# Nanobody side chains against an actinomycete ATPase

The target is an ATPase from Actinomycetes, possibly a single domain of the protein. Its binding site is a largely hydrophobic patch formed by strands, with helix and loop residues alongside.

Target sequence: MGTVAAIGTRTGVCGLALAGVDVLVAEDPDAVRRAWRTLPATVALVLLTPEAAEALGDAVTAPATDRPLTVVLPS

Starting nanobody: QWQLVESGGGLVQAGGSLRLSCTASGFDSSTYVMGWYRQTAGNEREWVAFIAPDGTTHYADSVKGRFTISRDNAKNTVYLQMNSLKPEDTAVYYCAAFDLRALRYSWGQGTPVTVSS

Backbone model:
């Protein structure tokens, strides 16, 4: 199960644990950036709340072959 | 109520190619993150590739340059083109769909691929 992670507010991501997603609760931008840095190398897909995606910015979330796929959860 | 059906698996010699298909029924896969996993006997499922709704793709290091994931939304189908196959690619390949709104995974039944030396 360690291939999909989610980062965001508790209310935005808590239900994903039931789907087998590794949930990293982060309520402010600094917490989001720390969560991102702690992602295991096995993670291939990161689901982001809109706030988390904004905190990380395009330079981090843009597609690249050396980092996981990021997808913004719908609000 | 809805399902994923894989096809295209089989026996192929090393260096050969296969194209796997995964057709969704009962839902519109275009809004899902779609992917492929594979599993050998006695091991956990290994991630192979993802494709996001916007078409962005990501691959496991072990398959980069050899495998290509794609989707045809008109046919509600996702493909895995597997080239330069190696005996290590022998596995049952599973299609997976993640519903970003319902927060659910769904899996196909799997299609076996055997790569002989």

Numbering is sequential along each chain and follows no antibody scheme. The site includes target V4, L45, L47 and L69 to V71 in strands, L16 and A19 in helical structure, and loop residues such as T3, A44, R67 and P74. Nothing here has been measured: all structures and effects on binding are a model's predictions.

Each step changes the nanobody and is compared with the current lead, initially the starting design.

## Step 1: A52→I/H58→Y

What happens when two CDR2 side chains grow, through A52→I/H58→Y?

Result: The variant ranks lower and is set aside. In the current lead, binder A52 and H58 both touch target L69, and H58 also meets target A44 and P68 and hydrogen-bonds to the backbone of target R67. The variant cannot be placed reliably, and neither change can be blamed alone.

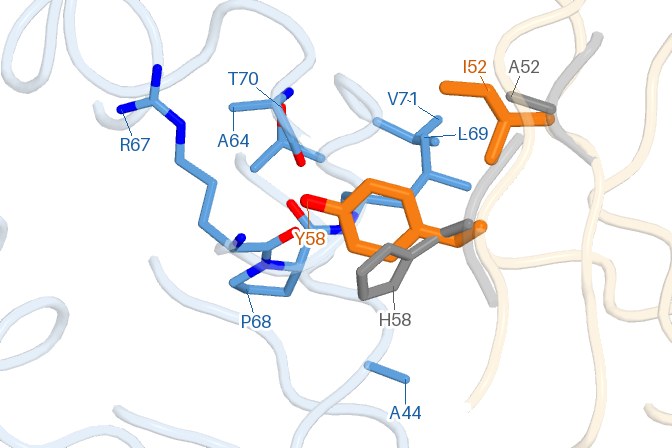
A52→I/H58→Y overlaid on the earlier pose near target A44, R67, P68 and L69, with old side chains gray, new ones orange and target residues blue. Dashes in these pictures mark polar contacts in a single prediction; the text counts only contacts that most of the models share.

## Step 2: R101→Y

How does R101→Y, exchanging a charge for an aromatic ring in CDR3, fare?

Result: It is predicted to diminish binding, so the starting design stays. Binder R101 rests against target P74. Tyrosine often pairs well with proline, but with no dependable pose the contacts cannot explain this loss.

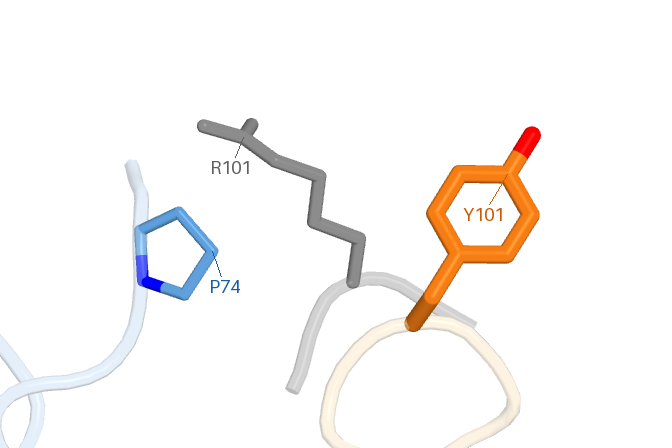
R101→Y beside target P74.

## Step 3: L103→V

What does shortening a CDR3 side chain with L103→V do?

Result: The variant is predicted to bind more weakly, and leucine stays. Binder L103 makes a hydrophobic contact with target L16. Valine may be too short to maintain it, though the new placement is uncertain.

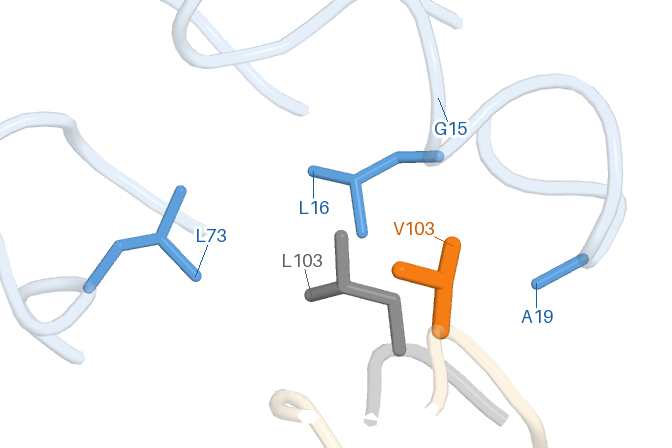
L103→V near target L16, A19 and L73.

## Step 4: T56→R

T56→R puts a long, positive side chain in CDR2. How does it rank?

Result: It ranks higher and becomes the current lead. Binder T56 touches target P63 and L69. Arginine keeps the latter contact and adds a hydrogen bond to the backbone of target T70. That bond plausibly outweighs the lost contacts, which also include binder W47 with target T3 and binder H58 with target L69.

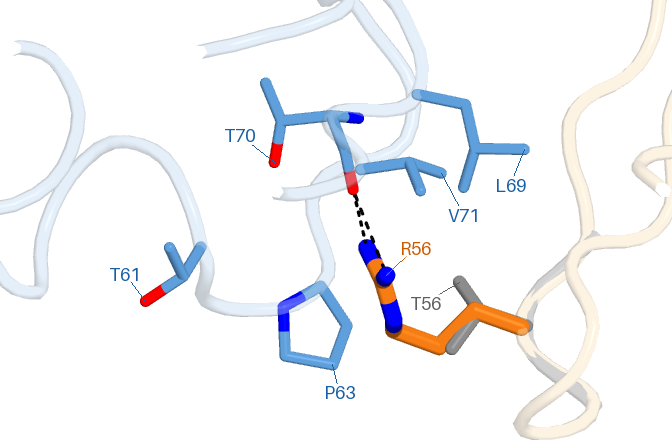
T56→R with target P63, L69 and T70.

## Step 5: V33→T

Does it matter if V33→T replaces a methyl group with a hydroxyl in CDR1?

Result: The variant ranks far lower and is dropped. Binder V33 sits against target L45 and V71, while the threonine version has no trustworthy pose. Since the two side chains have similar shapes, the likely cost is a polar group facing a hydrophobic surface.

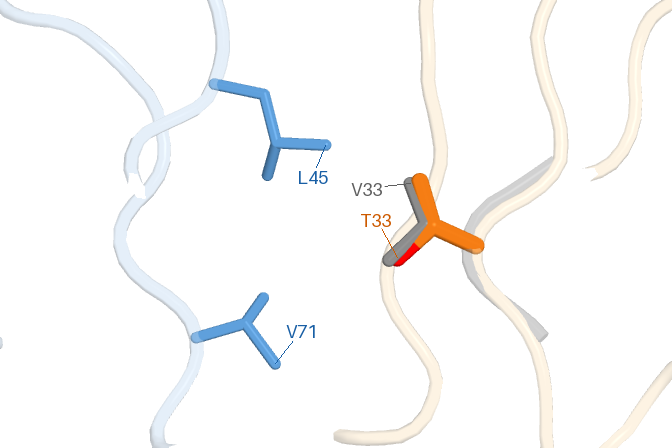
V33→T overlaid on the earlier pose, with target L45 and V71.

## Step 6: F50→I

What follows when F50→I trades a CDR2 ring for a branched hydrophobic side chain?

Result: Predicted binding is much weaker, so phenylalanine remains. Binder F50 covers target A44 and L45. The variant's position is unresolved, but isoleucine probably cannot replace the ring's broad face.

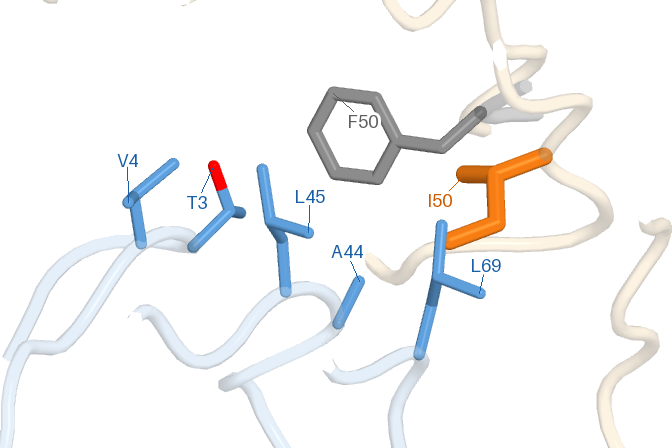
F50→I among target V4, A44, L45 and L69.

## Step 7: Y105→L

How does the smaller, nonaromatic side chain of Y105→L do in CDR3?

Result: The change is predicted to boost binding and is carried forward. Binder Y105 touches target V4, whereas leucine meets target M1, and binder W47 regains its contact with target T3. Less bulk may let this part of the interface settle more comfortably.

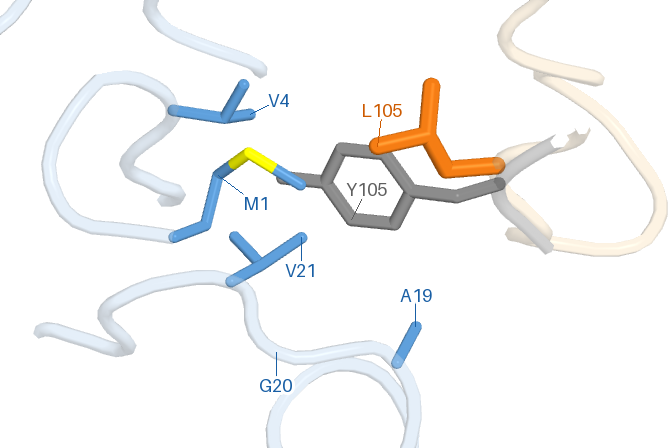
Y105→L near target M1, V4 and A19.

## Step 8: V33→L/L103→W

What comes of adding hydrophobic bulk to CDR1 and CDR3 with V33→L/L103→W?

Result: The pair ranks far lower, and neither change is kept. Binder V33 contacts target L45 and V71, and binder L103 contacts target L16. Either larger residue could crowd its partners, but no reliable pose shows which.

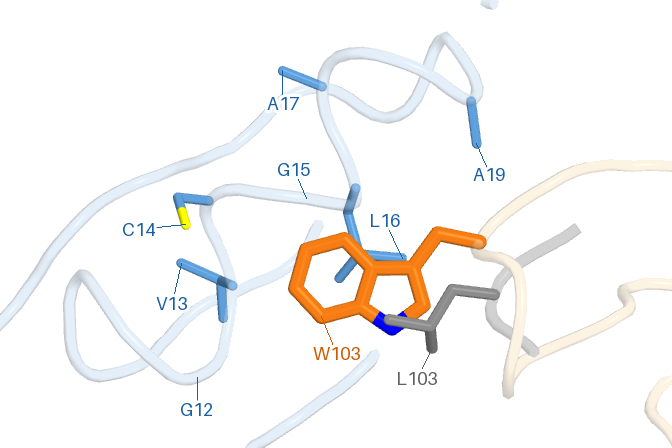
L103→W overlaid on the earlier pose, near target G15, L16 and A19.

## Step 9: T57→R

What is the effect of another CDR2 arginine, from T57→R?

Result: The ranking is about the same, and the current lead stands. Both threonine and arginine only graze target L69, which suggests that this position contributes little to the interface.

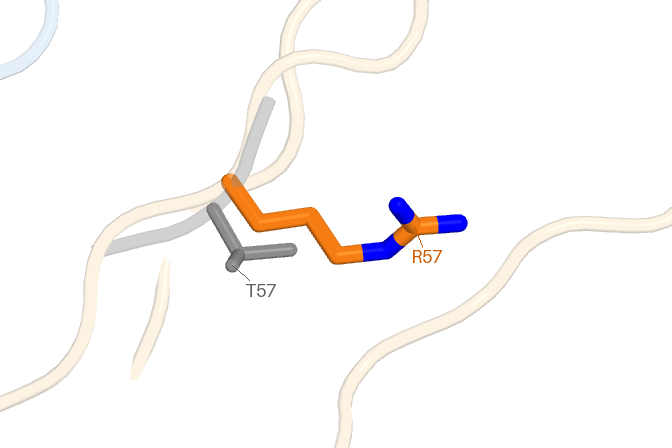
T57→R, with no target residue near enough to draw.

## Step 10: F50→R

How does F50→R, which makes an aromatic CDR2 position charged, compare?

Result: It is predicted to bind far more weakly and is discarded. No credible pose emerges. Target A44 and L45, the partners of binder F50, are nonpolar and would probably offer a buried charge no compensation.

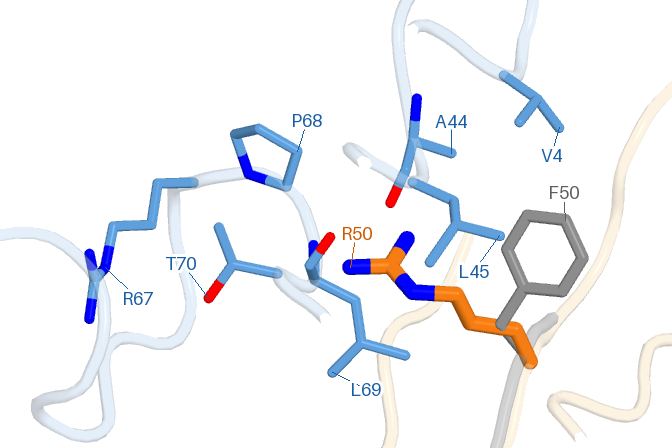
F50→R overlaid on the earlier pose, near target V4, A44 and L45.

## Step 11: H58→D/R101→L

H58→D/R101→L adds an acid to CDR2 and removes a charge from CDR3. Where does it rank?

Result: Lower, so both changes are left behind. Binder H58 touches target A44 and P68 and bonds to the backbone of target R67, whereas aspartate meets only target L69. Binder A52 also loses target L69, while binder L101 preserves the contact with target P74. The losses point toward position 58, although the pair does not isolate it.

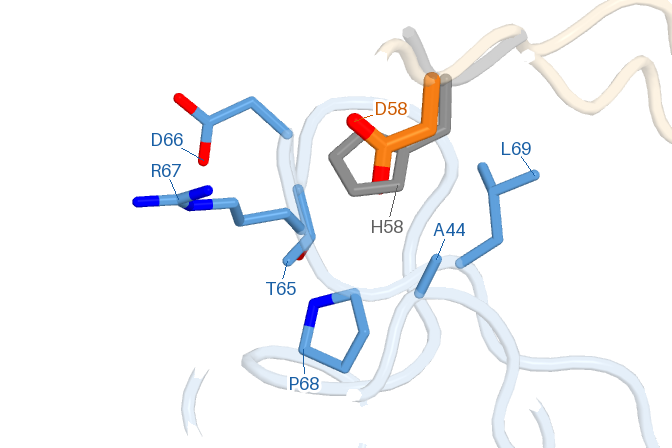
H58→D with target A44, R67, P68 and L69.

## Step 12: L105→K

What happens when L105→K brings a positive charge into CDR3?

Result: Predicted binding is essentially unchanged, and leucine stays. Its contact with target M1 gives way to lysine brushing target A19, and binder L100 shifts from target V71 to L47. Position 105 may be exposed enough to tolerate a charge.

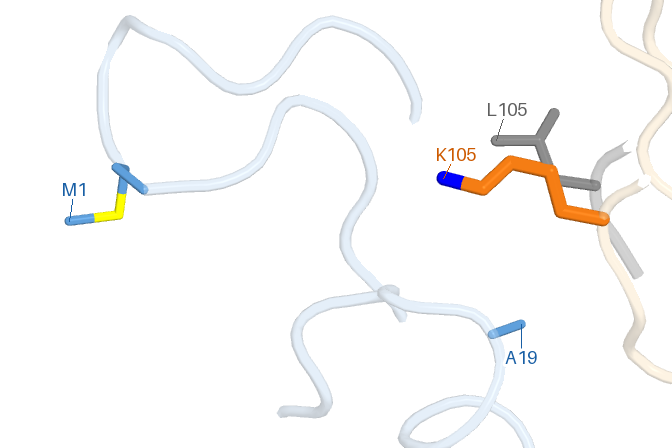
L105→K near target M1 and A19.

## Step 13: V33→M

How does a longer, flexible side chain in CDR1 fare with V33→M?

Result: It is predicted to diminish binding greatly, so valine remains. The model cannot settle on a placement. Methionine is nonpolar like target L45 and V71, so size or shape is the likelier problem.

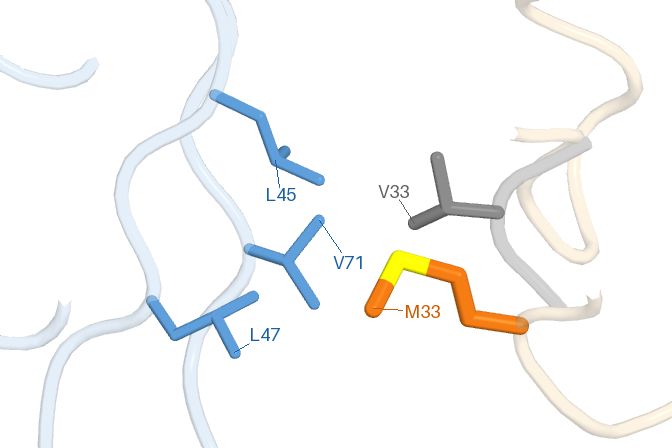
V33→M beside target L45, L47 and V71.

## Step 14: F98→L/R101→Y

What does F98→L/R101→Y do by removing one CDR3 ring and adding another?

Result: The variant is predicted to bind more tightly and becomes the current lead. Binder F98 touches target L16, V21 and L47, of which leucine keeps only L47. Binder Y101 lies against target P74, as arginine does. These contacts do not explain the gain. R101→Y alone ranks lower in step 2, so its effect may depend on its surroundings, but the background differs and F98→L is not tested alone.

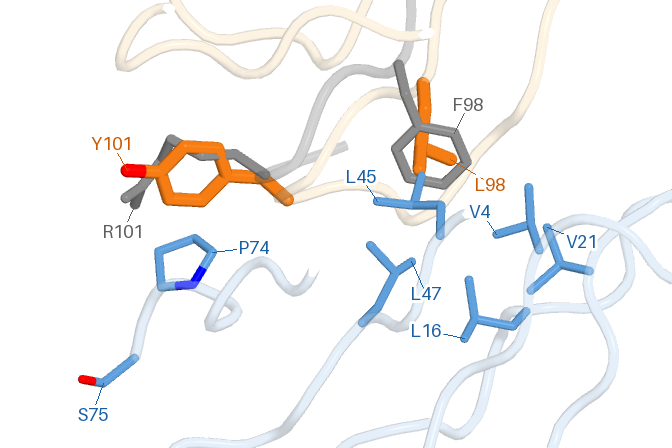
F98→L/R101→Y with target L16, V21, L47 and P74.

## Step 15: V33→L/L100→W

Where does V33→L/L100→W, enlarging one residue each in CDR1 and CDR3, place the design?

Result: It ranks far lower and is not kept. Binder V33 meets target L45 and V71, and binder L100 meets target V71 and L73. Crowding around their shared partner is plausible, but the pose is uncertain and the two effects cannot be separated.

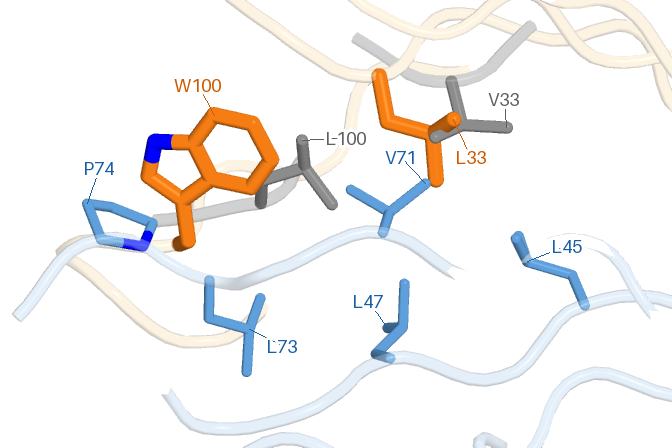
V33→L/L100→W overlaid on the earlier pose, near target L45, V71 and L73.

## Step 16: Y32→S

What follows when Y32→S replaces a CDR1 ring with a small polar side chain?

Result: The variant ranks far higher and takes over as the current lead. Neither residue makes steady contact with the target, so contacts do not explain the gain. An indirect effect on loop shape, perhaps involving neighbouring binder V33, is one possibility.

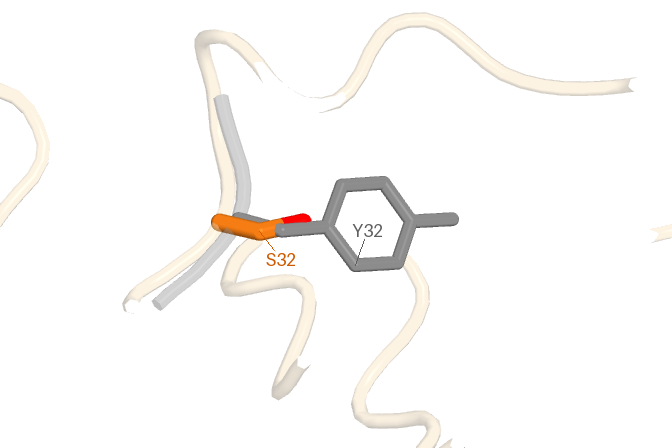
Y32→S, with no target residue close enough to show.

## Step 17: F50→A/L103→I

How does F50→A/L103→I, trimming a CDR2 side chain and moving a branch in CDR3, fare?

Result: Binding is predicted to be much weaker, and the current lead holds. Binder F50 now spans target V4, A44 and L45, and binder L103 touches target L16. The variant lacks a reliable pose. Losing the ring is a likely cause, given steps 6 and 10, though L103→I may contribute.

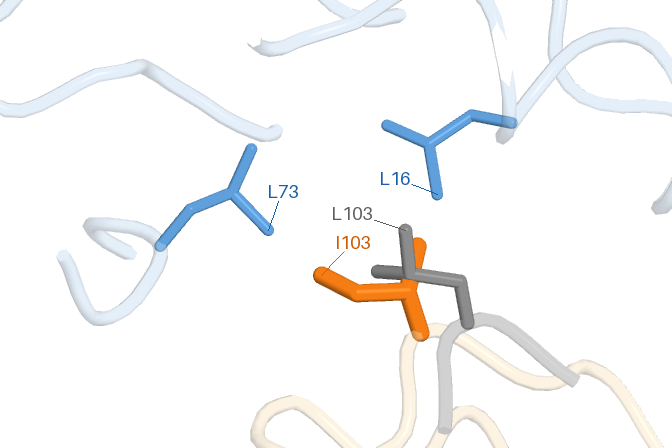
L103→I near target L16 and L73.

## The best design and what the target favors

The best design carries Y32→S/T56→R/F98→L/R101→Y/Y105→L. It ranks far higher than the start, and its interface is predicted with confidence.

Final nanobody: QWQLVESGGGLVQAGGSLRLSCTASGFDSSTSVMGWYRQTAGNEREWVAFIAPDGRTHYADSVKGRFTISRDNAKNTVYLQMNSLKPEDTAVYYCAALDLYALRLSWGQGTPVTVSS

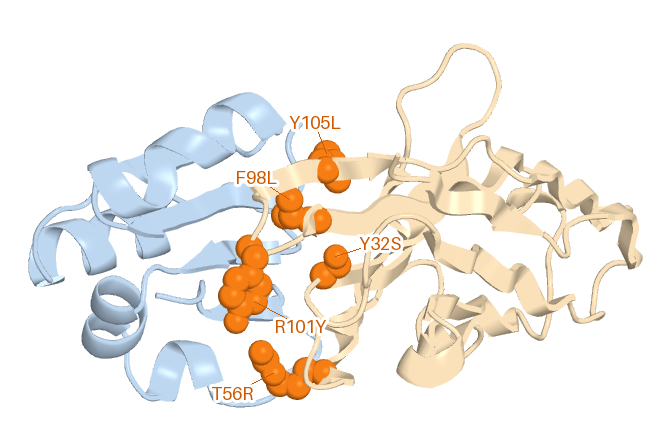
The final complex, with the target pale blue, the binder pale orange and side chains that differ from the start as orange spheres.

The predictions favor a closely fitted hydrophobic core: compact binder V33 against target L45 and V71, and aromatic binder F50 across target V4, A44 and L45. In CDR3, binder leucines 98, 100, 103 and 105 meet target L47, V71, L16 and A19 respectively, although position 105 also accepts lysine. Binder Y101 on target P74 is favored only in the variant that also brings L98.

Hydrogen bonds surround this core. Binder R56, H58 and K64 reach the backbone of target T70, R67 and T65 respectively, and binder Y37 bonds to target T3. Away from direct contact, the predictions strongly prefer serine to tyrosine at binder position 32.

In the binder, they argue against polarity or extra bulk at 33, losing the ring at 50 and shortening L103. Replacing H58 also looks unfavorable, though that evidence comes only from paired changes.